The target is an acylphosphatase from Bacteroidota, a small enzyme of a family that hydrolyses acyl phosphates.

Target sequence: METISIIVSGLVQGVYYRQSTKEKALELGISGMVKNLPDGNVHIRATGTADQLEQLVQWCKQGPPHAKVKEVKVENEDMQVFMGFAILRN

Starting design, a 64-residue helical minibinder: SELFLFIAVDILVELVHIIKRNGNDPKAKKELRGIIEVYKKIAIKEGKTDYINDFTDLLVKLSQ

Predicted structure:
């Protein structure tokens, strides 16, 4: 089990990206969070096995049908435990 | 309060999934779109930007 941070840029807000991420993460057995950033990016923090996380990252490159993903940046983080997968709101 | 918006998003997500699983009935889509737009107006009036984005996302998903 490991934790990663994913920053997704492009036309990724207002296209059902956060909810689609939650649905995909739950399908894969990943816990974590997703939120919209003020700069227009989407931020994901995800905890799972290396295989689960690789599948999530590959999905993030495509996203939901109306997304136009420009870049997916991934960084390793210290291990963190999440309860389920949540959309965070400010 | 934000709690009713939070619950509304989850219910509306499920209703969109139900419509899509059951053949995208145009009447059901039109009715659900109307409901989502009411919640979006509430979120706008209350200045709840993240919930405005939630209901916008749902309108896009429903139109797919």
């Amino acid at each position: 089990m490991e934790t990663i941070s994913i920053i997704v840029s492009g036309l990724v807000q207002g296209v059902y990206y956060r909810q689609s991420t939650k649905e995909k993460a739950l399908e894969l057995g990943i816990s974590g969070m997703v939120k919209n950033l003020p700069d227009g990016n989407v931020h994901i923090r995800a905890t799972g096995t290396a295989d689960q996380l690789e599948q999530l990252v590959q999905w993030c490159k495509q996203g939901p049908p109306h997304a136009k993903v420009k870049e997916v940046k991934v960084e390793n983080e210290d291990m963190q435990v999440f309860m389920g997968f949540a959309i965070l709101r400010n | 309060s934000e709690l009713f918006l939070f619950i509304a998003v989850d219910i509306l997500v499920e209703l969109v999934h139900i419509i899509k699983r059951n053949g995208n009935d145009p009447k059901a889509k039109k009715e659900l779109r109307g409901i989502i737009e009411v919640y979006k107006k509430i979120a706008i009036k209350e200045g709840k930007t993240d919930y405005i984005n939630d209901f916008t996302d749902l309108l896009v998903k429903l139109s797919q």

The site on the target comprises a loop from Gln13 to Tyr16, the following helix with Arg18, Gln19, Lys22 and Glu23, and Asn36 on a strand. Pro65 and His66 in another loop, and Arg89 and Asn90 at the end of the chain, complete it. All structures and outcomes described here are computed predictions, and none has been measured in an experiment.

The first variant swaps binder Asp57 to Glu, and the complex is predicted to hold together far less tightly than with the starting design. Asp57, on helix 3, hydrogen-bonds to the backbone of target Gly14, Val15 and Tyr16 and forms a salt bridge with Arg18. Glu keeps the salt bridge and the Gly14 bond but loses the other backbone bonds. Its extra methylene probably makes the carboxylate harder to seat against this loop, and Asp stays.

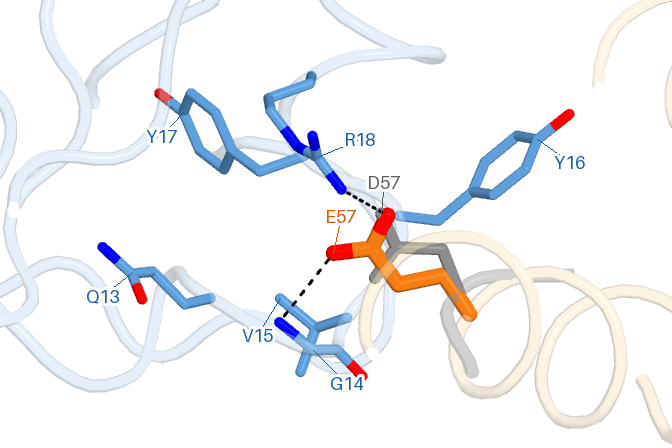
Binder Asp57 to Glu beside target Gly14, Val15, Tyr16 and Arg18, with the old side chain in gray, the new one in orange and target residues in blue. The close-ups each come from a single predicted structure, whose polar contacts are dashed; some don't hold up in repeat predictions, and the text doesn't count them.

The Asp50 to Arg variant is predicted to be a far weaker binder than the starting design. Asp50, also on helix 3, lies against target Arg89 and hydrogen-bonds to the backbone of Asn90. With Arg there, the binder has no reliable placement on the target. Repulsion from Arg89 is a plausible cause, as is loss of the backbone bond.

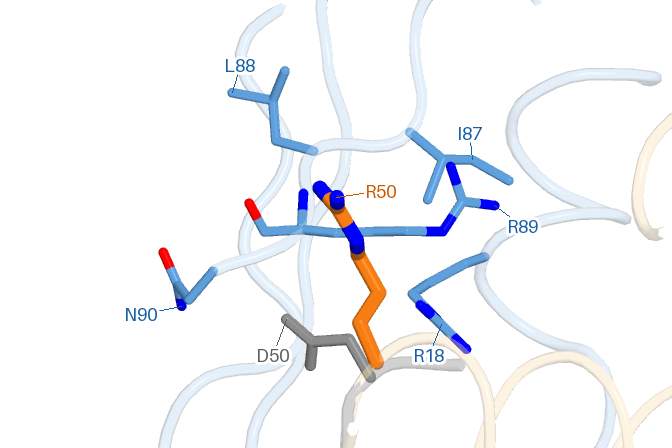
Binder Asp50 to Arg, overlaid on the earlier design's pose, near target Arg18, Arg89 and Asn90.

For binder Asn53 to Thr, the prediction is a large gain in binding. On helix 3, Asn only grazes target Arg18 and Asn36, and Thr does the same while also brushing Gly14. Such light contacts do not explain a change this large, though a compact side chain may fit the spot more easily. This variant becomes the best design so far.

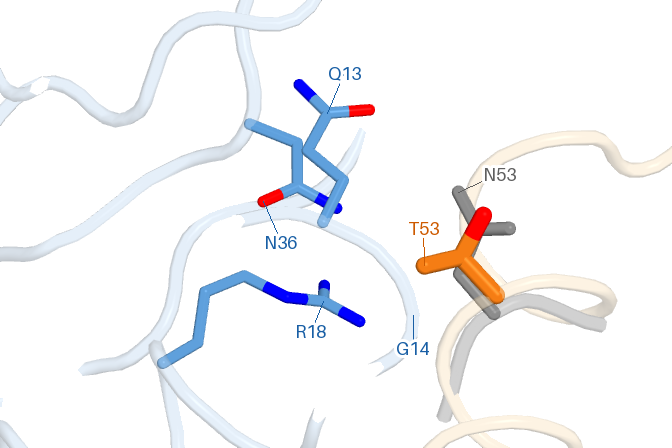
Binder Asn53 to Thr near target Gly14, Arg18 and Asn36.

With binder Asp50 swapped to His, the modelled complex is much looser than that of the best design so far. No dependable pose emerges to show what replaces the contacts with target Arg89 and Asn90. His is mostly neutral, so this result and the Arg result together suggest that losing the small acidic side chain is costly even without an added positive charge.

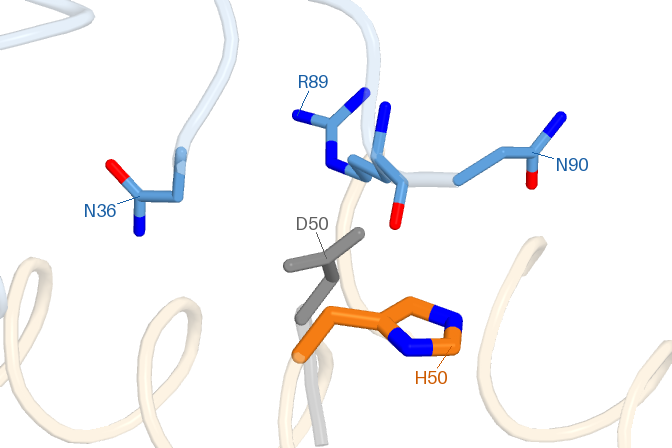
Binder Asp50 to His near target Asn36, Arg89 and Asn90.

The Asp57 to Pro variant is a far weaker predicted binder than the best design so far, and its position on the target is uncertain. Pro has no carboxylate to offer the target's Gly14 to Tyr16 backbone or Arg18. It also lacks a backbone NH and may distort helix 3.

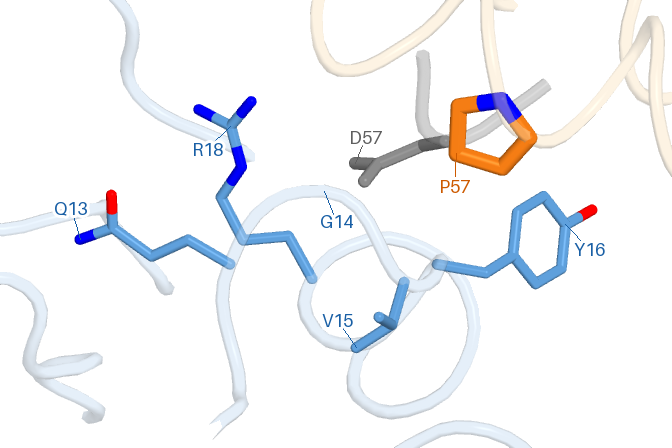
Binder Asp57 to Pro beside target Gly14, Val15, Tyr16 and Arg18.

Swapping binder Asp57 to Leu, Val60 to Ala and Gln64 to Met is predicted to reduce binding sharply. Beforehand, Val60 rests on target His66 and Gln64 on Pro65 and His66, while the variant cannot be placed with confidence. Leu resembles Asp in shape but cannot make its hydrogen bonds or salt bridge. That makes it the likeliest cause, though the swaps are not separated.

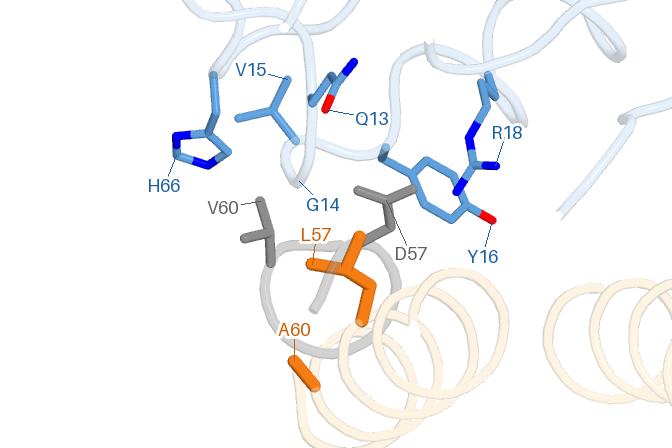
Binder Asp57 to Leu and Val60 to Ala near target Gly14, Tyr16, Arg18 and His66.

A variant with Val13 to Leu, Tyr51 to Arg and Lys61 to Val is computed to bind much less tightly than the best design so far. Binder Leu13, on helix 1, keeps contact with target Gln19 and adds Tyr16, which binder Val61 still touches as Lys did. Binder Arg51 trades the tyrosine's packing against target Arg89 for a bond to the Asn90 backbone, and binder Asp50 loses its Arg89 contact too. New contacts from binder Phe6 and His17 evidently do not compensate, perhaps because helix 3 holds target Arg89 less well.

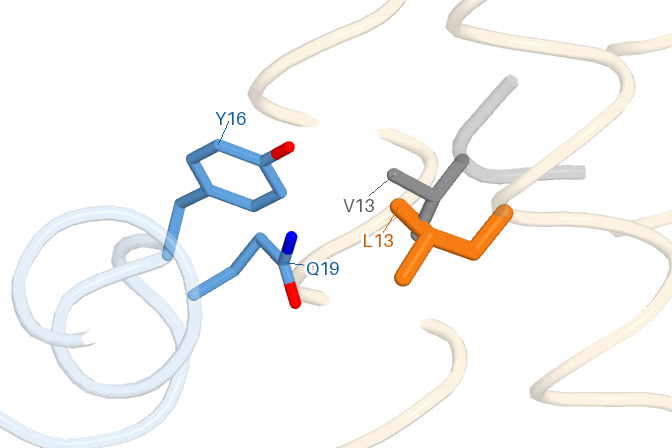
Binder Val13 to Leu beside target Tyr16 and Gln19.

The Glu14 to Leu variant is about equal to the best design so far in predicted binding. Neither side chain at this helix 1 position makes lasting contact with the target, which probably explains why removing a charge matters so little. The swap is not carried forward.

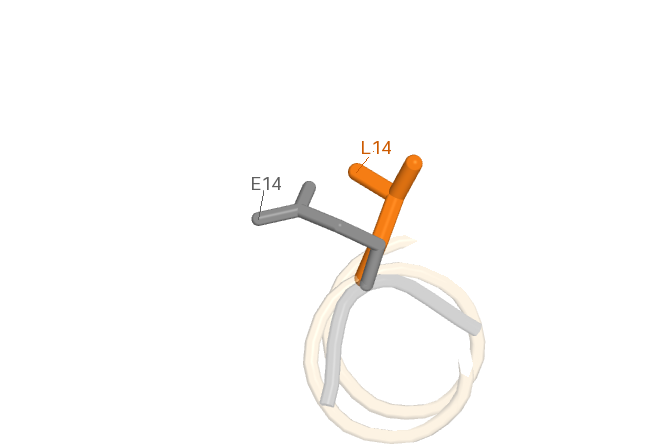
Binder Glu14 to Leu, with no target residue close enough to be drawn.

For binder Phe4 to Met, Asp10 to Glu and Glu31 to Ile together, the prediction is stronger binding. Position 4 on helix 1 and position 31 on helix 2 have no steady target contact before or after, while the longer Glu10 just reaches target Lys22. Charge attraction there or an effect on the binder's own fold could contribute, but no single swap can be credited. All three join the best design so far.

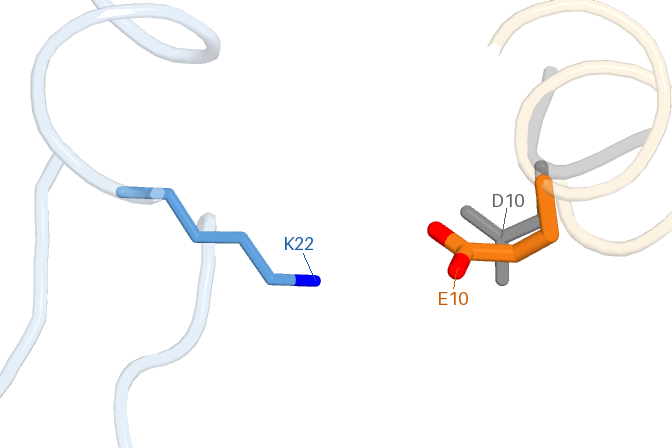
Binder Asp10 to Glu near target Lys22.

With binder Glu2 to Leu, Asp57 to Glu and Gln64 to Arg, the complex is predicted to be far less tight than that of the best design so far. Position 2 stays out of contact. Binder Arg64 keeps the hydrogen bond to target His66 that Gln64 makes by this stage but leaves Pro65, and binder Val60 comes off target Val15 and His66. Binder Glu10 gains a salt bridge with target Lys22. This time Glu57 retains all of Asp's backbone bonds, so missing bonds cannot explain both Glu results. The longer side chain may fit only at a cost to nearby packing, though the other swaps could contribute.

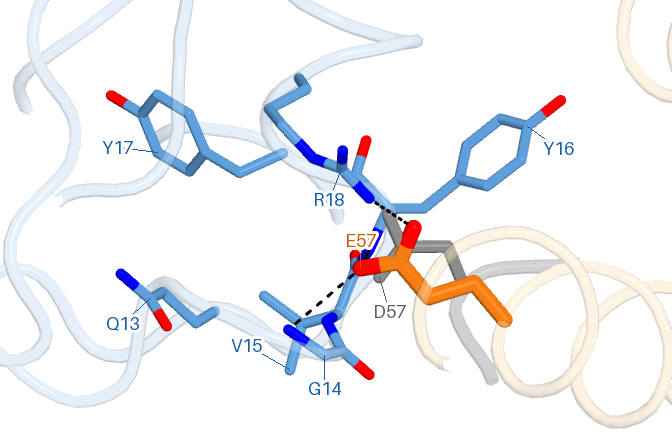
Binder Asp57 to Glu beside target Gly14, Val15, Tyr16 and Arg18.

The variant carrying Tyr51 to Arg, Asp54 to Ile and Gln64 to Arg is expected to be a far weaker binder than the best design so far, and it yields no trustworthy pose. Binder Asp54, on helix 3, forms salt bridges with target Arg18 and Arg89, which Ile cannot do. Removing that acid while adding a positive charge at position 51 probably suits these arginines poorly.

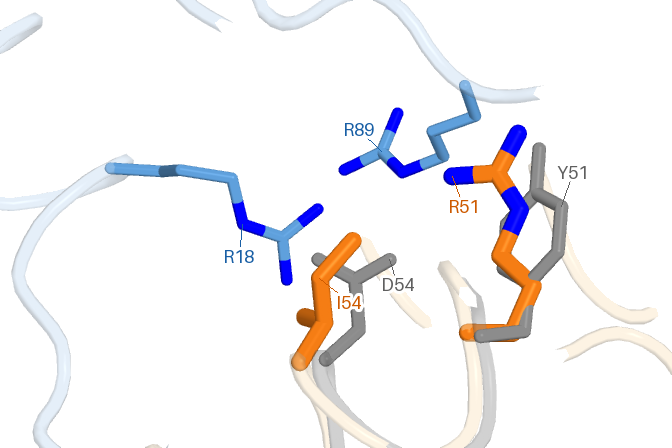
Binder Asp54 to Ile and Tyr51 to Arg, overlaid on the earlier design's pose, near target Arg18 and Arg89.

Swapping binder Glu10 to Val and Asp57 to Thr brings a large predicted loss of binding, with no well-defined placement. Glu10 had only a glancing contact with target Lys22, so suspicion falls mainly on position 57. A short, neutral Thr is unlikely to engage both the target loop's backbone and Arg18 as Asp does.

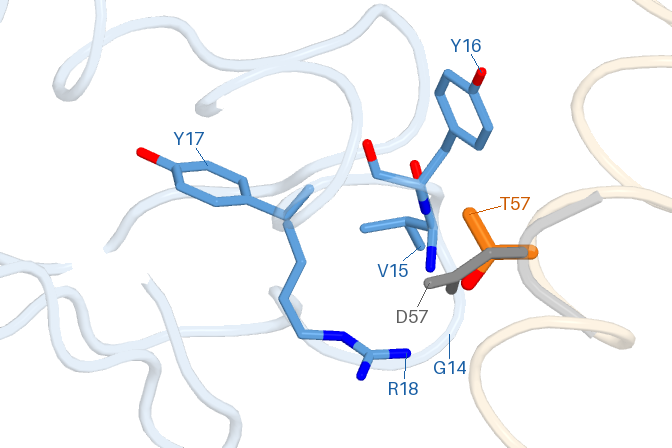
Binder Asp57 to Thr, overlaid on the earlier design's pose, beside target Gly14, Val15, Tyr16 and Arg18.

A variant with Glu2 to Phe, Glu10 to Asp and Thr53 to Asp is modelled as binding far less tightly than the best design so far. Position 2 again makes no steady contact, and binder Asp10 falls short of target Lys22. Binder Asp53 gains a hydrogen bond to target Asn36, so the contacts do not readily explain the drop. One possibility is that a charge here costs more in lost hydration than the bond repays.

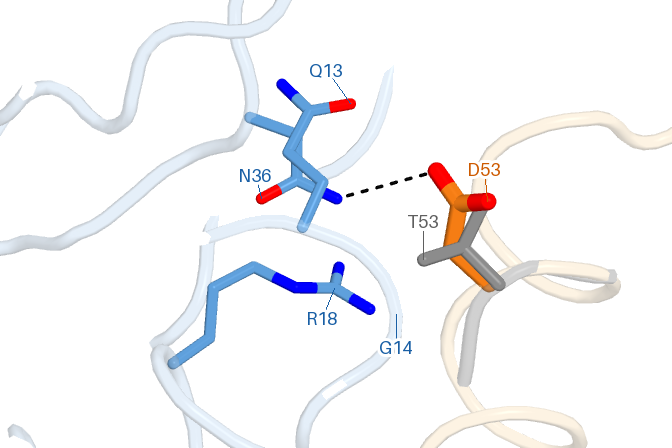
Binder Thr53 to Asp near target Gly14, Arg18 and Asn36.

The Val16 to Ile and Gln64 to Glu variant is a stronger predicted binder than the best design so far. Binder position 16, on helix 1, stays off the interface. Glu64, the binder's last residue, still lies against target Pro65 and His66 but gives up the hydrogen bond to His66, and binder Leu58 now meets target Tyr16. The added packing or the negative charge may help, though neither swap is tested alone. Both are carried forward.

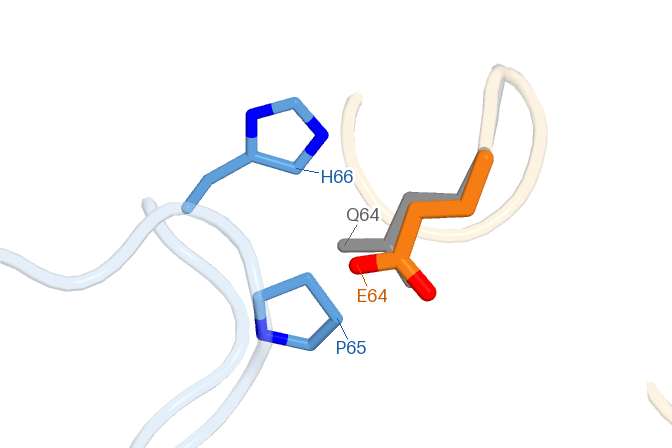
Binder Gln64 to Glu beside target Pro65 and His66.

For binder Thr53 to Val, Leu58 to Thr and Glu64 to Leu, the prediction is reduced binding. Val53 keeps the same faint contacts as Thr, and Leu64 remains against target Pro65 and His66. The clearest change is on helix 3, where the smaller, polar Thr58 scarcely reaches target Tyr16. Lost hydrophobic packing may be responsible, as may the lost hydroxyl at 53 or charge at 64.

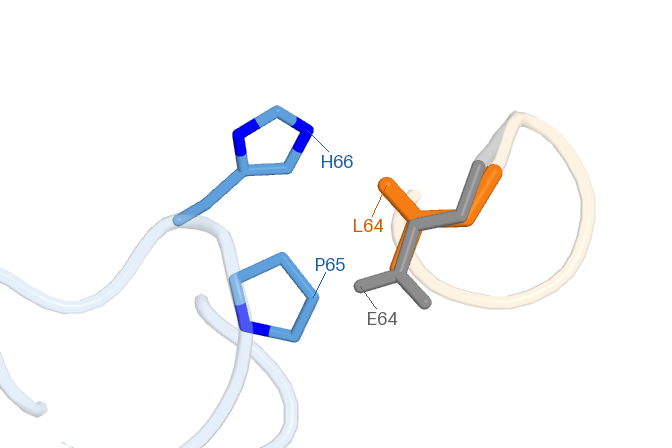
Binder Glu64 to Leu beside target Pro65 and His66.

With binder Tyr51 to Ser, Asp54 to Pro and Glu64 to Asp, the computed complex is far looser than that of the best design so far, and its geometry is unresolved. Ser lacks the ring that rested on target Arg89, while Pro cannot pair with target Arg18 or Arg89 and may kink helix 3. Any effect of shortening residue 64 cannot be separated from these.

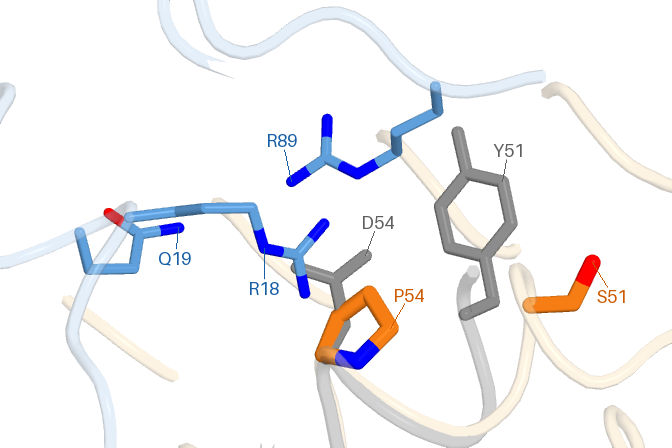
Binder Asp54 to Pro and Tyr51 to Ser, overlaid on the earlier design's pose, near target Arg18, Gln19 and Arg89.

The His17 to Tyr and Glu64 to His variant is predicted to be a weaker binder than the best design so far. Binder His17, on helix 1, hydrogen-bonds to target Glu23, whereas Tyr finds no stable partner. Binder His64 keeps the packing against target Pro65 and His66 and adds a hydrogen bond to His66. That bond apparently does not offset losing the Glu23 contact, the acid at 64, or both.

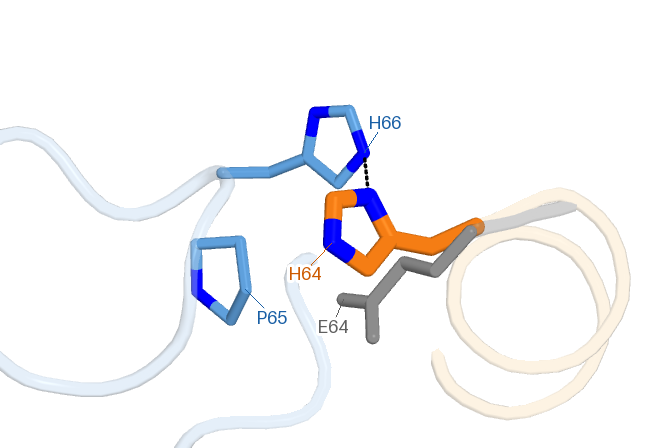
Binder Glu64 to His beside target Pro65 and His66.

The best design overall carries Phe4 to Met, Asp10 to Glu, Val16 to Ile, Glu31 to Ile, Asn53 to Thr and Gln64 to Glu. It is predicted to bind far more strongly than the starting design, with a confidently modelled interface.

Final sequence: SELMLFIAVEILVELIHIIKRNGNDPKAKKILRGIIEVYKKIAIKEGKTDYITDFTDLLVKLSE

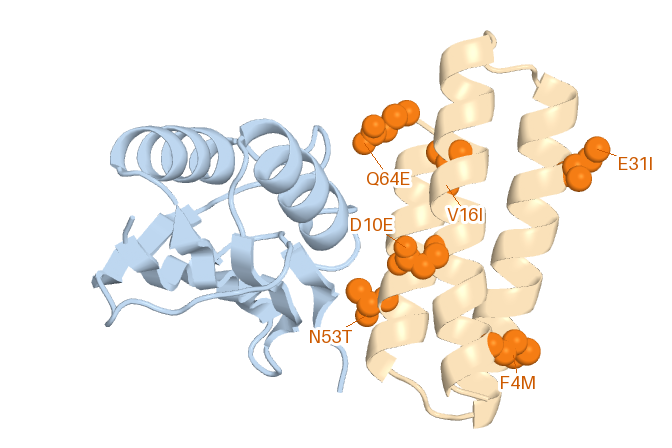
The whole final complex, with the target in pale blue, the binder in pale orange and side chains that differ from the start as orange spheres.

The predictions favor a binder with an acidic face on helix 3. Asp57 meets the target's Gly14 to Tyr16 backbone and Arg18, and every variant replacing it fares far worse, even with Glu. Binder Asp54 bridges target Arg18 and Arg89, binder Asp50 meets target Arg89 and Asn90, and binder Tyr51 lays a ring against that same Arg89. At binder position 53, small, neutral Thr is preferred, and it is the only gain traced to a single swap.

Around this core, the evidence comes from combined swaps and is less certain. It favors hydrophobic Leu58 against target Tyr16, Val60 against target Val15 and His66, His17 as a hydrogen-bond partner for target Glu23, and Glu at binder positions 10 and 64. The predictions argue against positive charges near the target's arginines, proline in helix 3 and Asp at position 53. An extra hydrogen bond is not by itself a sign of progress, since several variants gain one and still lose predicted affinity.